The starting design is a 64-residue helical minibinder that lays two helices against a PH domain-containing protein from Phytophthora.

Target sequence: MQTVVDGYLERRGRHLKSWRRRYFIFEDGMLLYKKNDNPAARVLHEDRVFDVLYWAGRPHGLCLKLRGDRVVYLTARSEEDAARWHDAIESYLVEQRCVEDLRRALCRGRLPSIRECSE

Starting binder: GLSREERLDIIDDQMDITEMILNEISNEIEEMLREYNTEEGKELMRTFNRIAAEIDRIFSRLRQ

Here is the predicted structure of the unmutated complex.
């Protein structure tokens, strides 16, 4: 288990659109948030992240693509903090895509013709 | 007697709970529509969206 990035962000909800400050944790491909940084605080929500983009709708804005084509909008406290979140999530997702591509290639490589061609 | 900060914290807690409930309801309606795609389901989603928007307005006013 490895936390990739964490910190306070503001989040807009799907139905309730006021911006609310929460403590976010990105680890193992999941975005979780809690009310604050207290280790004992209960996780309020979690979802898998499939993409991360900068978003121009707010200063220091980010847009994360979640399961089912859902999107969440976040704002960071500074441009530096937005970059920290963006780069950490993007690097993780790129690494995971590379692992998945290799896994798929190995599955295709179980076909006899692939082994014979490589020789 | 609560400070503005304390009042907003309570309101934000209630918004988190309410958002979770609204998400569960909308997810159920969306699943029903994916399976059956009836006119009754579409009207239910429209009604739900109007109600959710009213709840959003109430919370927005409470946070002012």
């Amino acid at each position: 288990m490895q936390t990739v990035v964490d910190g306070y962000l503001e989040r807009r909800g799907r139905h309730l659109k006021s911006w609310r400050r929460r403590y976010f944790i990105f680890e193992d491909g999941m975005l979780l948030y809690k009310k604050n940084d207290n280790p004992a605080a209960r996780v309020l929500h979690e979802d898998r992240v499939f993409d991360v983009l900068y978003w121009a709708g707010r200063p220091h804005g980010l847009c994360l693509k979640l399961r089912g084509d859902r999107v969440v909008y976040l704002t960071a406290r500074s441009e530096e903090d937005a970059a920290r979140w963006h780069d950490a999530i993007e690097s993780y997702l790129v690494e995971q895509r590379c692992v998945e591509d290799l896994r798929r290639a190995l599955c295709r490589g179980r076909l006899p013709s692939i082994r014979e061609c490589s020789e | 007697g609560l400070s503005r900060e304390e009042r907003l914290d309570i309101i934000d807690d209630q918004m988190d709970i309410t958002e979770m409930i609204l998400n569960e309801i909308s997810n159920e309606i969306e699943e029903m529509l994916r399976e059956y795609n009836t006119e009754e389901g579409k009207e239910l989603m429209r009604t739900f969206n109007r109600i959710a928007a009213e709840i959003d307005r109430i919370f927005s006013r409470l946070r002012q």

All structures and binding effects here are computed predictions, with no experimental measurements behind them.

On the binder's first helix, Asp9 and Asp13 form salt bridges with target Lys35, Asp16 with target Arg20 and Arg22, and Glu30 with target Arg14. Binder Met15, Thr18, Leu22 and Phe59 gather around Leu16 in a target loop. Substitutions always refer to the binder, and each variant is built on and compared with the current lead, initially this design.

Q: Phe48, on the binder's second helix, rests against target His15. What does p.Phe48His do?

A: It is predicted to leave binding about the same, so the starting design stays. His48 only grazes target His15, but binder Ala52 now packs there, which may compensate. Two hydrogen bonds to target Arg14 also disappear.

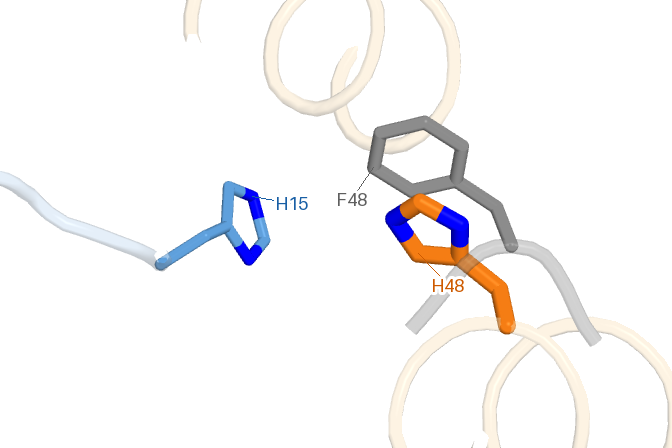
Substitution p.Phe48His beside target His15, with the old side chain gray, the new one orange and the target blue. Only one of the repeated predictions is pictured each time, with dashes for its possible hydrogen bonds; a bond that most other predictions lack is treated as absent in the text.

Q: Binder Glu30 pairs with target Arg14, and binder Phe48 touches target His15. How does p.Glu30Met/p.Phe48Tyr fare?

A: This variant is predicted to diminish binding and is dropped. Tyr48 hydrogen-bonds to target His15, but Met30 finds no lasting partner, and target Arg14 also loses its bonds to binder Ser26 and Asn27. A looser hold on that loop may outweigh new contacts elsewhere.

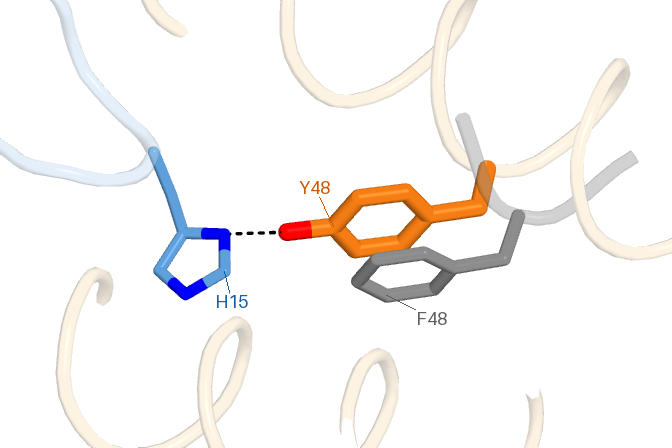
Substitution p.Phe48Tyr beside target His15.

Q: Binder Asp9 pairs with target Lys35, and binder Asp16 with target Arg20 and Arg22. What follows from p.Asp9Lys/p.Asp16Thr?

A: Predicted binding hardly moves, and the current lead stands. Lys9 brings a like charge near target Lys35, while Thr16 hydrogen-bonds to both arginines. Binder Asp12 gains salt bridges to those arginines, perhaps covering the loss.

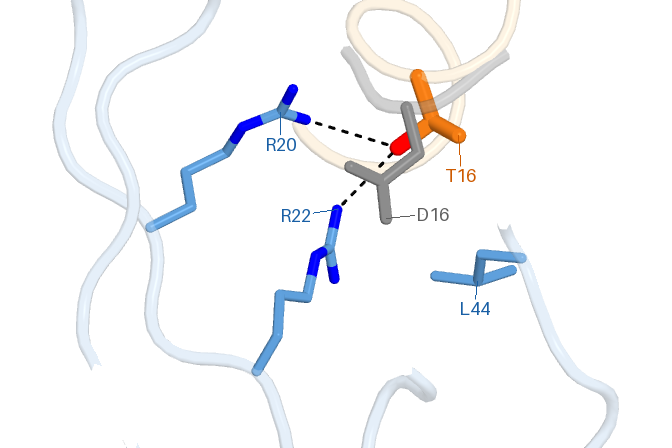
Substitution p.Asp16Thr with target Arg20, Arg22 and Leu44.

Q: Binder Met20 has no steady partner, while Ser26 hydrogen-bonds to target Arg14 and His15. What is the effect of p.Met20Lys/p.Ser26Asp?

A: The pair is predicted to boost binding and becomes the current lead. Asp26 forms a salt bridge with target Arg14 while bonding to and packing against target His15. Binder Glu19 trades some loop contacts for salt bridges to target Arg11 and Arg20. An acid plausibly suits this basic loop, although Lys20, without steady target contact, could help indirectly.

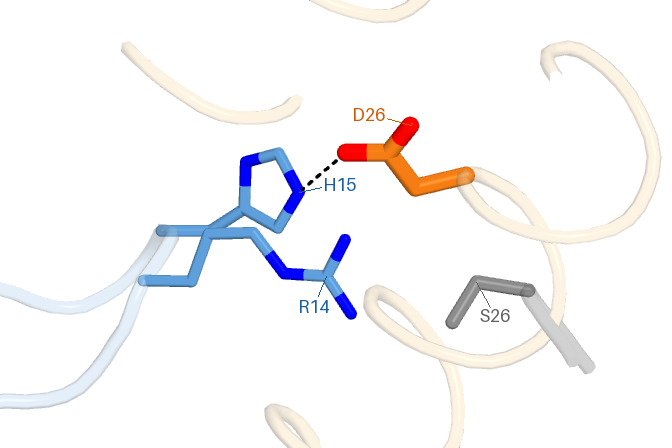
Substitution p.Ser26Asp with target Arg14 and His15.

Q: Binder Glu24 makes no lasting target contact, and Phe48 still lies against target His15. What about p.Glu24Arg/p.Phe48His?

A: The complex is predicted to be about as stable as before, so neither substitution is kept. Arg24 also lacks a partner, and His48 only brushes target His15. The phenyl ring's packing again seems dispensable.

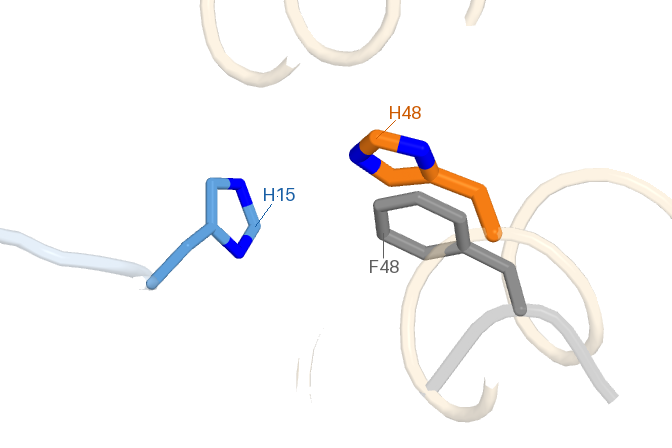
Substitution p.Phe48His next to target His15.

Q: Binder Asn27 hydrogen-bonds to target Arg14 and Arg70, and binder Phe48 contacts target His15. What does p.Asn27Asp/p.Phe48His bring?

A: It is predicted to stabilize the complex, and both substitutions carry forward. Asp27 forms a salt bridge with target Arg70, while His48 scarcely reaches target His15. Since p.Phe48His made little difference earlier, the likelier cause is the swap of a neutral amide for a similarly sized acid facing an arginine.

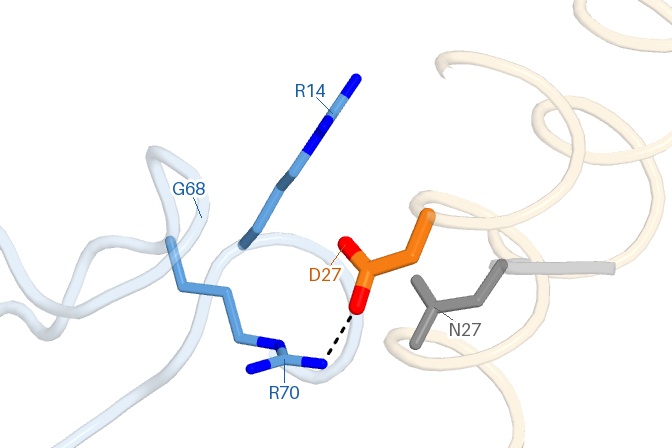
Substitution p.Asn27Asp with target Arg14, Gly68 and Arg70.

Q: Binder Glu24 has no regular partner, whereas Asp26 holds target Arg14 and His15. How does p.Glu24Tyr/p.Asp26Phe compare?

A: It is predicted to diminish binding greatly and is discarded. The binder cannot be placed reliably, so its new contacts are unknown. A bulky, uncharged ring at position 26 cannot keep the salt bridge, which may be part of the cause.

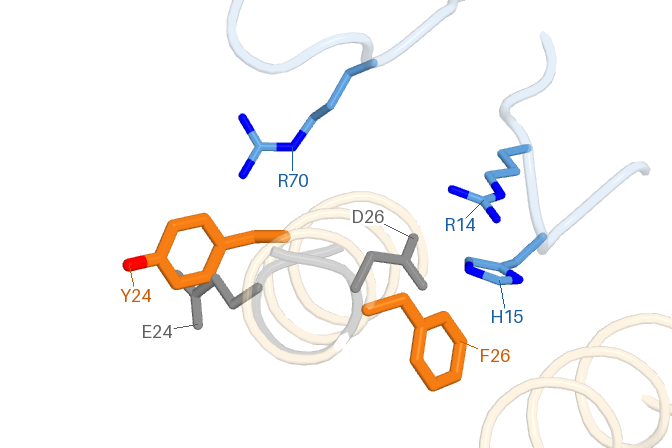
Variant p.Glu24Tyr/p.Asp26Phe overlaid on the current lead's pose, with target Arg14, His15 and Arg70.

Q: Binder Asp12 lies against target Arg20, and binder Thr18 against target Leu16. What happens with p.Asp12Glu/p.Thr18Ala?

A: The variant is predicted to destabilize the complex and is set aside. Glu12 gains a salt bridge to target Arg22 just as binder Asp13 loses one, and Ala18 no longer holds target Leu16. The binder may thus give up packing for no net gain in charge pairing.

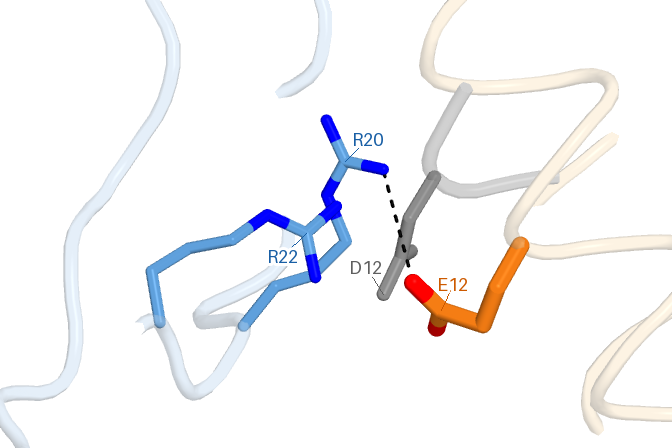
Substitution p.Asp12Glu with target Arg20 and Arg22.

Q: Binder Glu19 bridges target Arg11 and Arg20 and bonds to the backbone of target Gly13, while binder Leu22 nestles against target His15 and Leu16. What does p.Glu19Gln/p.Leu22Ile do?

A: It is predicted to diminish binding sharply, so the current lead remains. Ile22 keeps the same partners, but Gln19 loses both salt bridges and bonds instead to the backbone of target Leu16. The missing charge is a plausible cause, though isoleucine's different shape may also matter.

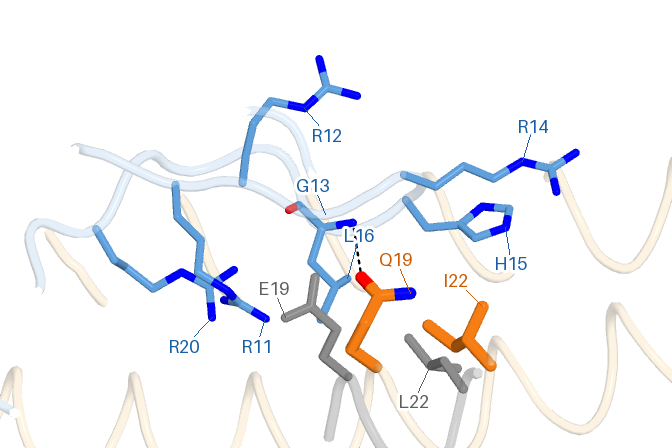
Variant p.Glu19Gln/p.Leu22Ile with target Arg11, Gly13, His15, Leu16 and Arg20.

Q: Binder Leu22 sits against target His15 and Leu16, and binder Asn23 against target Arg70. What comes of p.Leu22Arg/p.Asn23Ser?

A: This pair is predicted to destabilize the complex severely and is not kept. No dependable arrangement emerges. Arginine would put positive charge into a nonpolar contact on an already basic surface, but its effect cannot be separated from that of Ser23.

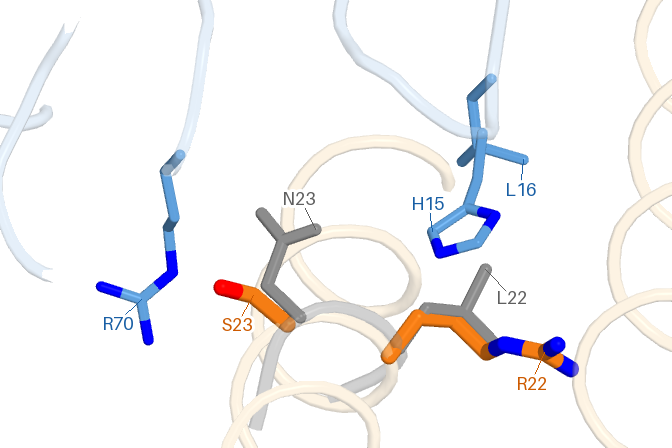
Variant p.Leu22Arg/p.Asn23Ser overlaid on the current lead's pose, with target His15, Leu16 and Arg70.

Q: Binder Asp12 touches target Arg20, and binder Asn23 touches target Arg70. How does p.Asp12Ala/p.Asn23Gly turn out?

A: Binding is predicted to diminish steeply, and the variant is dropped. Its position on the target is uncertain, so contacts offer no explanation. Alanine removes an acid near target arginines and glycine tends to loosen helices; either could contribute.

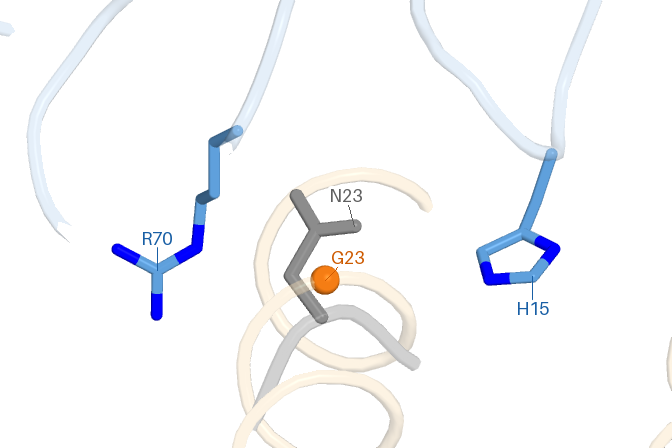
Substitution p.Asn23Gly overlaid on the current lead's pose, with target His15 and Arg70.

Q: Binder Glu19 pairs with target Arg11 and Arg20, and binder Glu30 with target Arg14. What is the result of p.Glu19Gln/p.Glu30Arg?

A: The variant is predicted to destabilize the complex greatly, leaving the current lead in place. No trustworthy structure results. Both variants carrying Gln19 fare badly, which suggests that the charge at position 19 matters, although neither tests it alone.

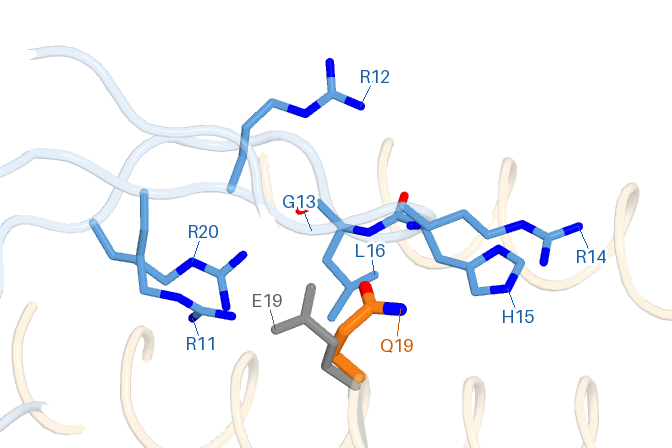
Substitution p.Glu19Gln overlaid on the current lead's pose, with target Arg11 through Leu16 and Arg20.

Q: Binder Asp9 packs against target Lys35 and forms a salt bridge with it. What does p.Asp9Glu change?

A: This substitution is predicted to boost binding and joins the current lead. Glu9 keeps the salt bridge, while binder Asp12 gains bridges to target Arg20 and Arg22 and a backbone hydrogen bond with the former. The longer acid may let its neighbours settle more favorably, even though binder Asp13 and Thr18 each lose a contact.

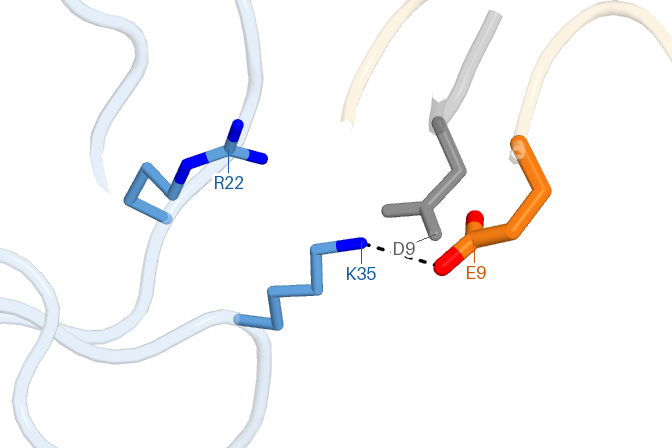
Substitution p.Asp9Glu with target Arg22 and Lys35.

Q: Binder Glu9 pairs with target Lys35, and binder Leu22 contacts target His15 and Leu16. How does p.Glu9Tyr/p.Leu22Phe fare?

A: Predicted binding is essentially unchanged, and the variant is not adopted. Tyr9 leans on target Lys35, which loses its bridges to binder positions 9 and 13, while Phe22 keeps both loop partners. Packing by the rings may offset the lost charge pairs.

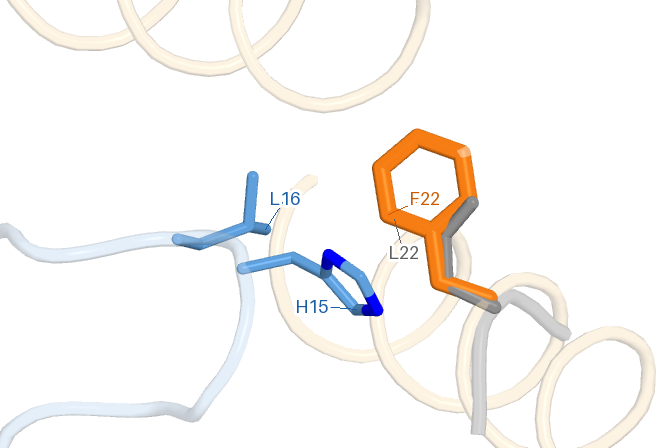
Substitution p.Leu22Phe with target His15 and Leu16.

Q: Binder Asp12 now bridges target Arg20, Arg22 and Lys35, while binder Arg63 touches target Ser18. What follows from p.Asp12Tyr/p.Arg63Tyr?

A: The two tyrosines are predicted to diminish binding drastically and are rejected. The modelled placement is too uncertain to show contacts. A neutral ring probably cannot replace an acid shared among three positive side chains, though losing Arg63 may add to the cost.

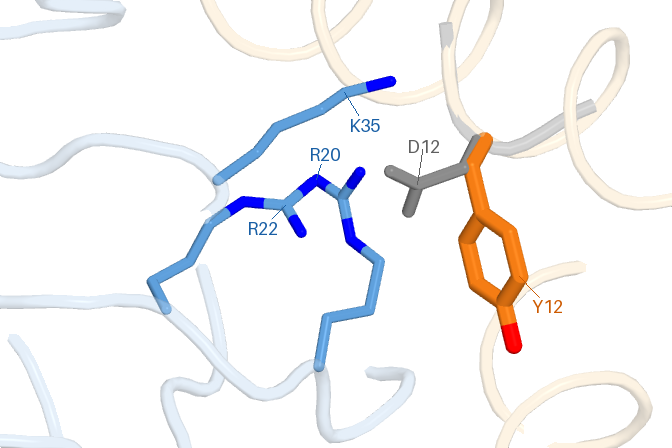
Substitution p.Asp12Tyr overlaid on the current lead's pose, with target Arg20, Arg22 and Lys35.

Q: Binder Gln14 has no steady target contact, while Glu30 pairs with target Arg14 and Arg70. What does p.Gln14Leu/p.Glu30Arg do?

A: It is predicted to stabilize the complex and becomes the current lead. Leu14 has no lasting partner and Arg30 sits near the like charge of target Arg14, so their own contacts do not explain the gain. The benefit may be indirect: binder Arg34 now pairs with target Asp69, binder His48 hydrogen-bonds to target His15, and binder Thr18 returns to target Leu16.

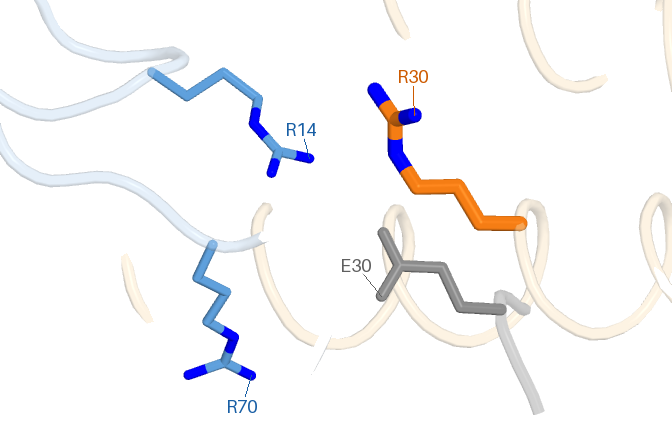
Substitution p.Glu30Arg with target Arg14 and Arg70.

Q: Binder Asp27 pairs with target Arg70, while binder Asp56, on the second helix, touches target Leu16 and bonds to the backbone of target Lys17. What about p.Asp27Asn/p.Asp56Glu?

A: This variant is predicted to diminish binding greatly and is discarded. Asn27 loses the salt bridge and only skims target Arg14, and Glu56 shifts its hydrogen bond to target Ser18. Bridges to target Arg11 and Asp69 also vanish, suggesting that two modest chemical changes together disturb the wider interface.

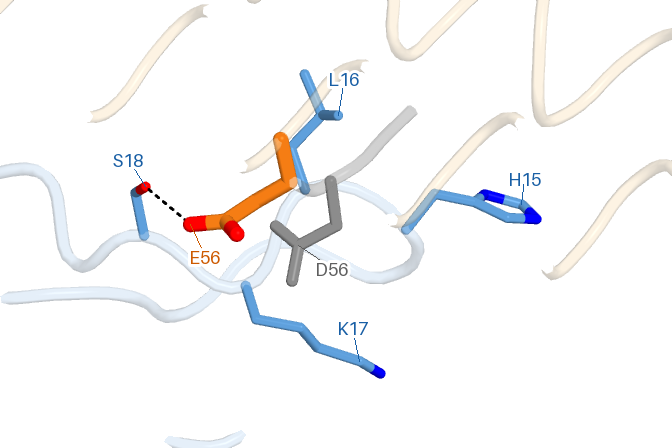
Substitution p.Asp56Glu with target His15, Leu16, Lys17 and Ser18.

The best design overall carries p.Asp9Glu/p.Gln14Leu/p.Met20Lys/p.Ser26Asp/p.Asn27Asp/p.Glu30Arg/p.Phe48His, a combination predicted to boost binding greatly over the start.

Final binder: GLSREERLEIIDDLMDITEKILNEIDDEIREMLREYNTEEGKELMRTHNRIAAEIDRIFSRLRQ

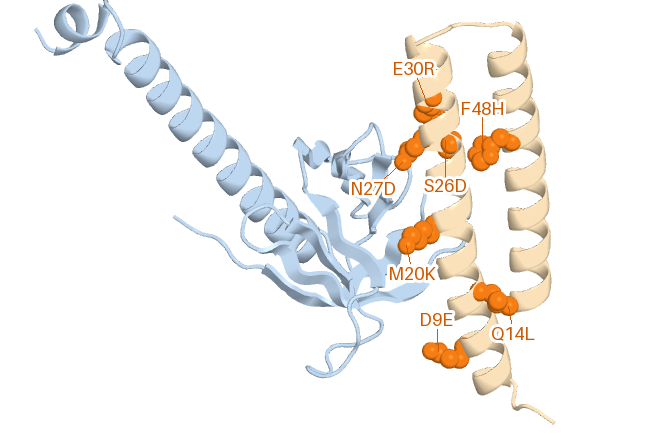
The final complex, with the target pale blue, the binder pale orange and side chains that differ from the start as orange spheres.

For this target, the predictions favor a row of acids along the binder's first helix. Glu9, Asp12, Asp13 and Asp16 meet the cluster of target Arg20, Arg22 and Lys35. Further along, binder Glu19 spans target Arg11 and Arg20, binder Asp26 holds target Arg14, and binder Asp27 pairs with target Arg70. Length counts too, with glutamate preferred over aspartate at position 9. Acid is not needed everywhere: the best design has arginine at position 30, and its Arg34 meets target Asp69.

The predictions also favor a largely nonpolar cradle for target Leu16, made of binder Met15, Thr18, Leu22 and Phe59, with Asp56 bonding to the target loop's backbone. Binder position 48 accepts phenylalanine or histidine beside target His15.

The changes to avoid, all inferred from paired substitutions, are removing the negative charge at binder positions 12, 19, 26 or 27, putting a positive charge at 22, shrinking 18 or 23, and lengthening the aspartates at 12 or 56.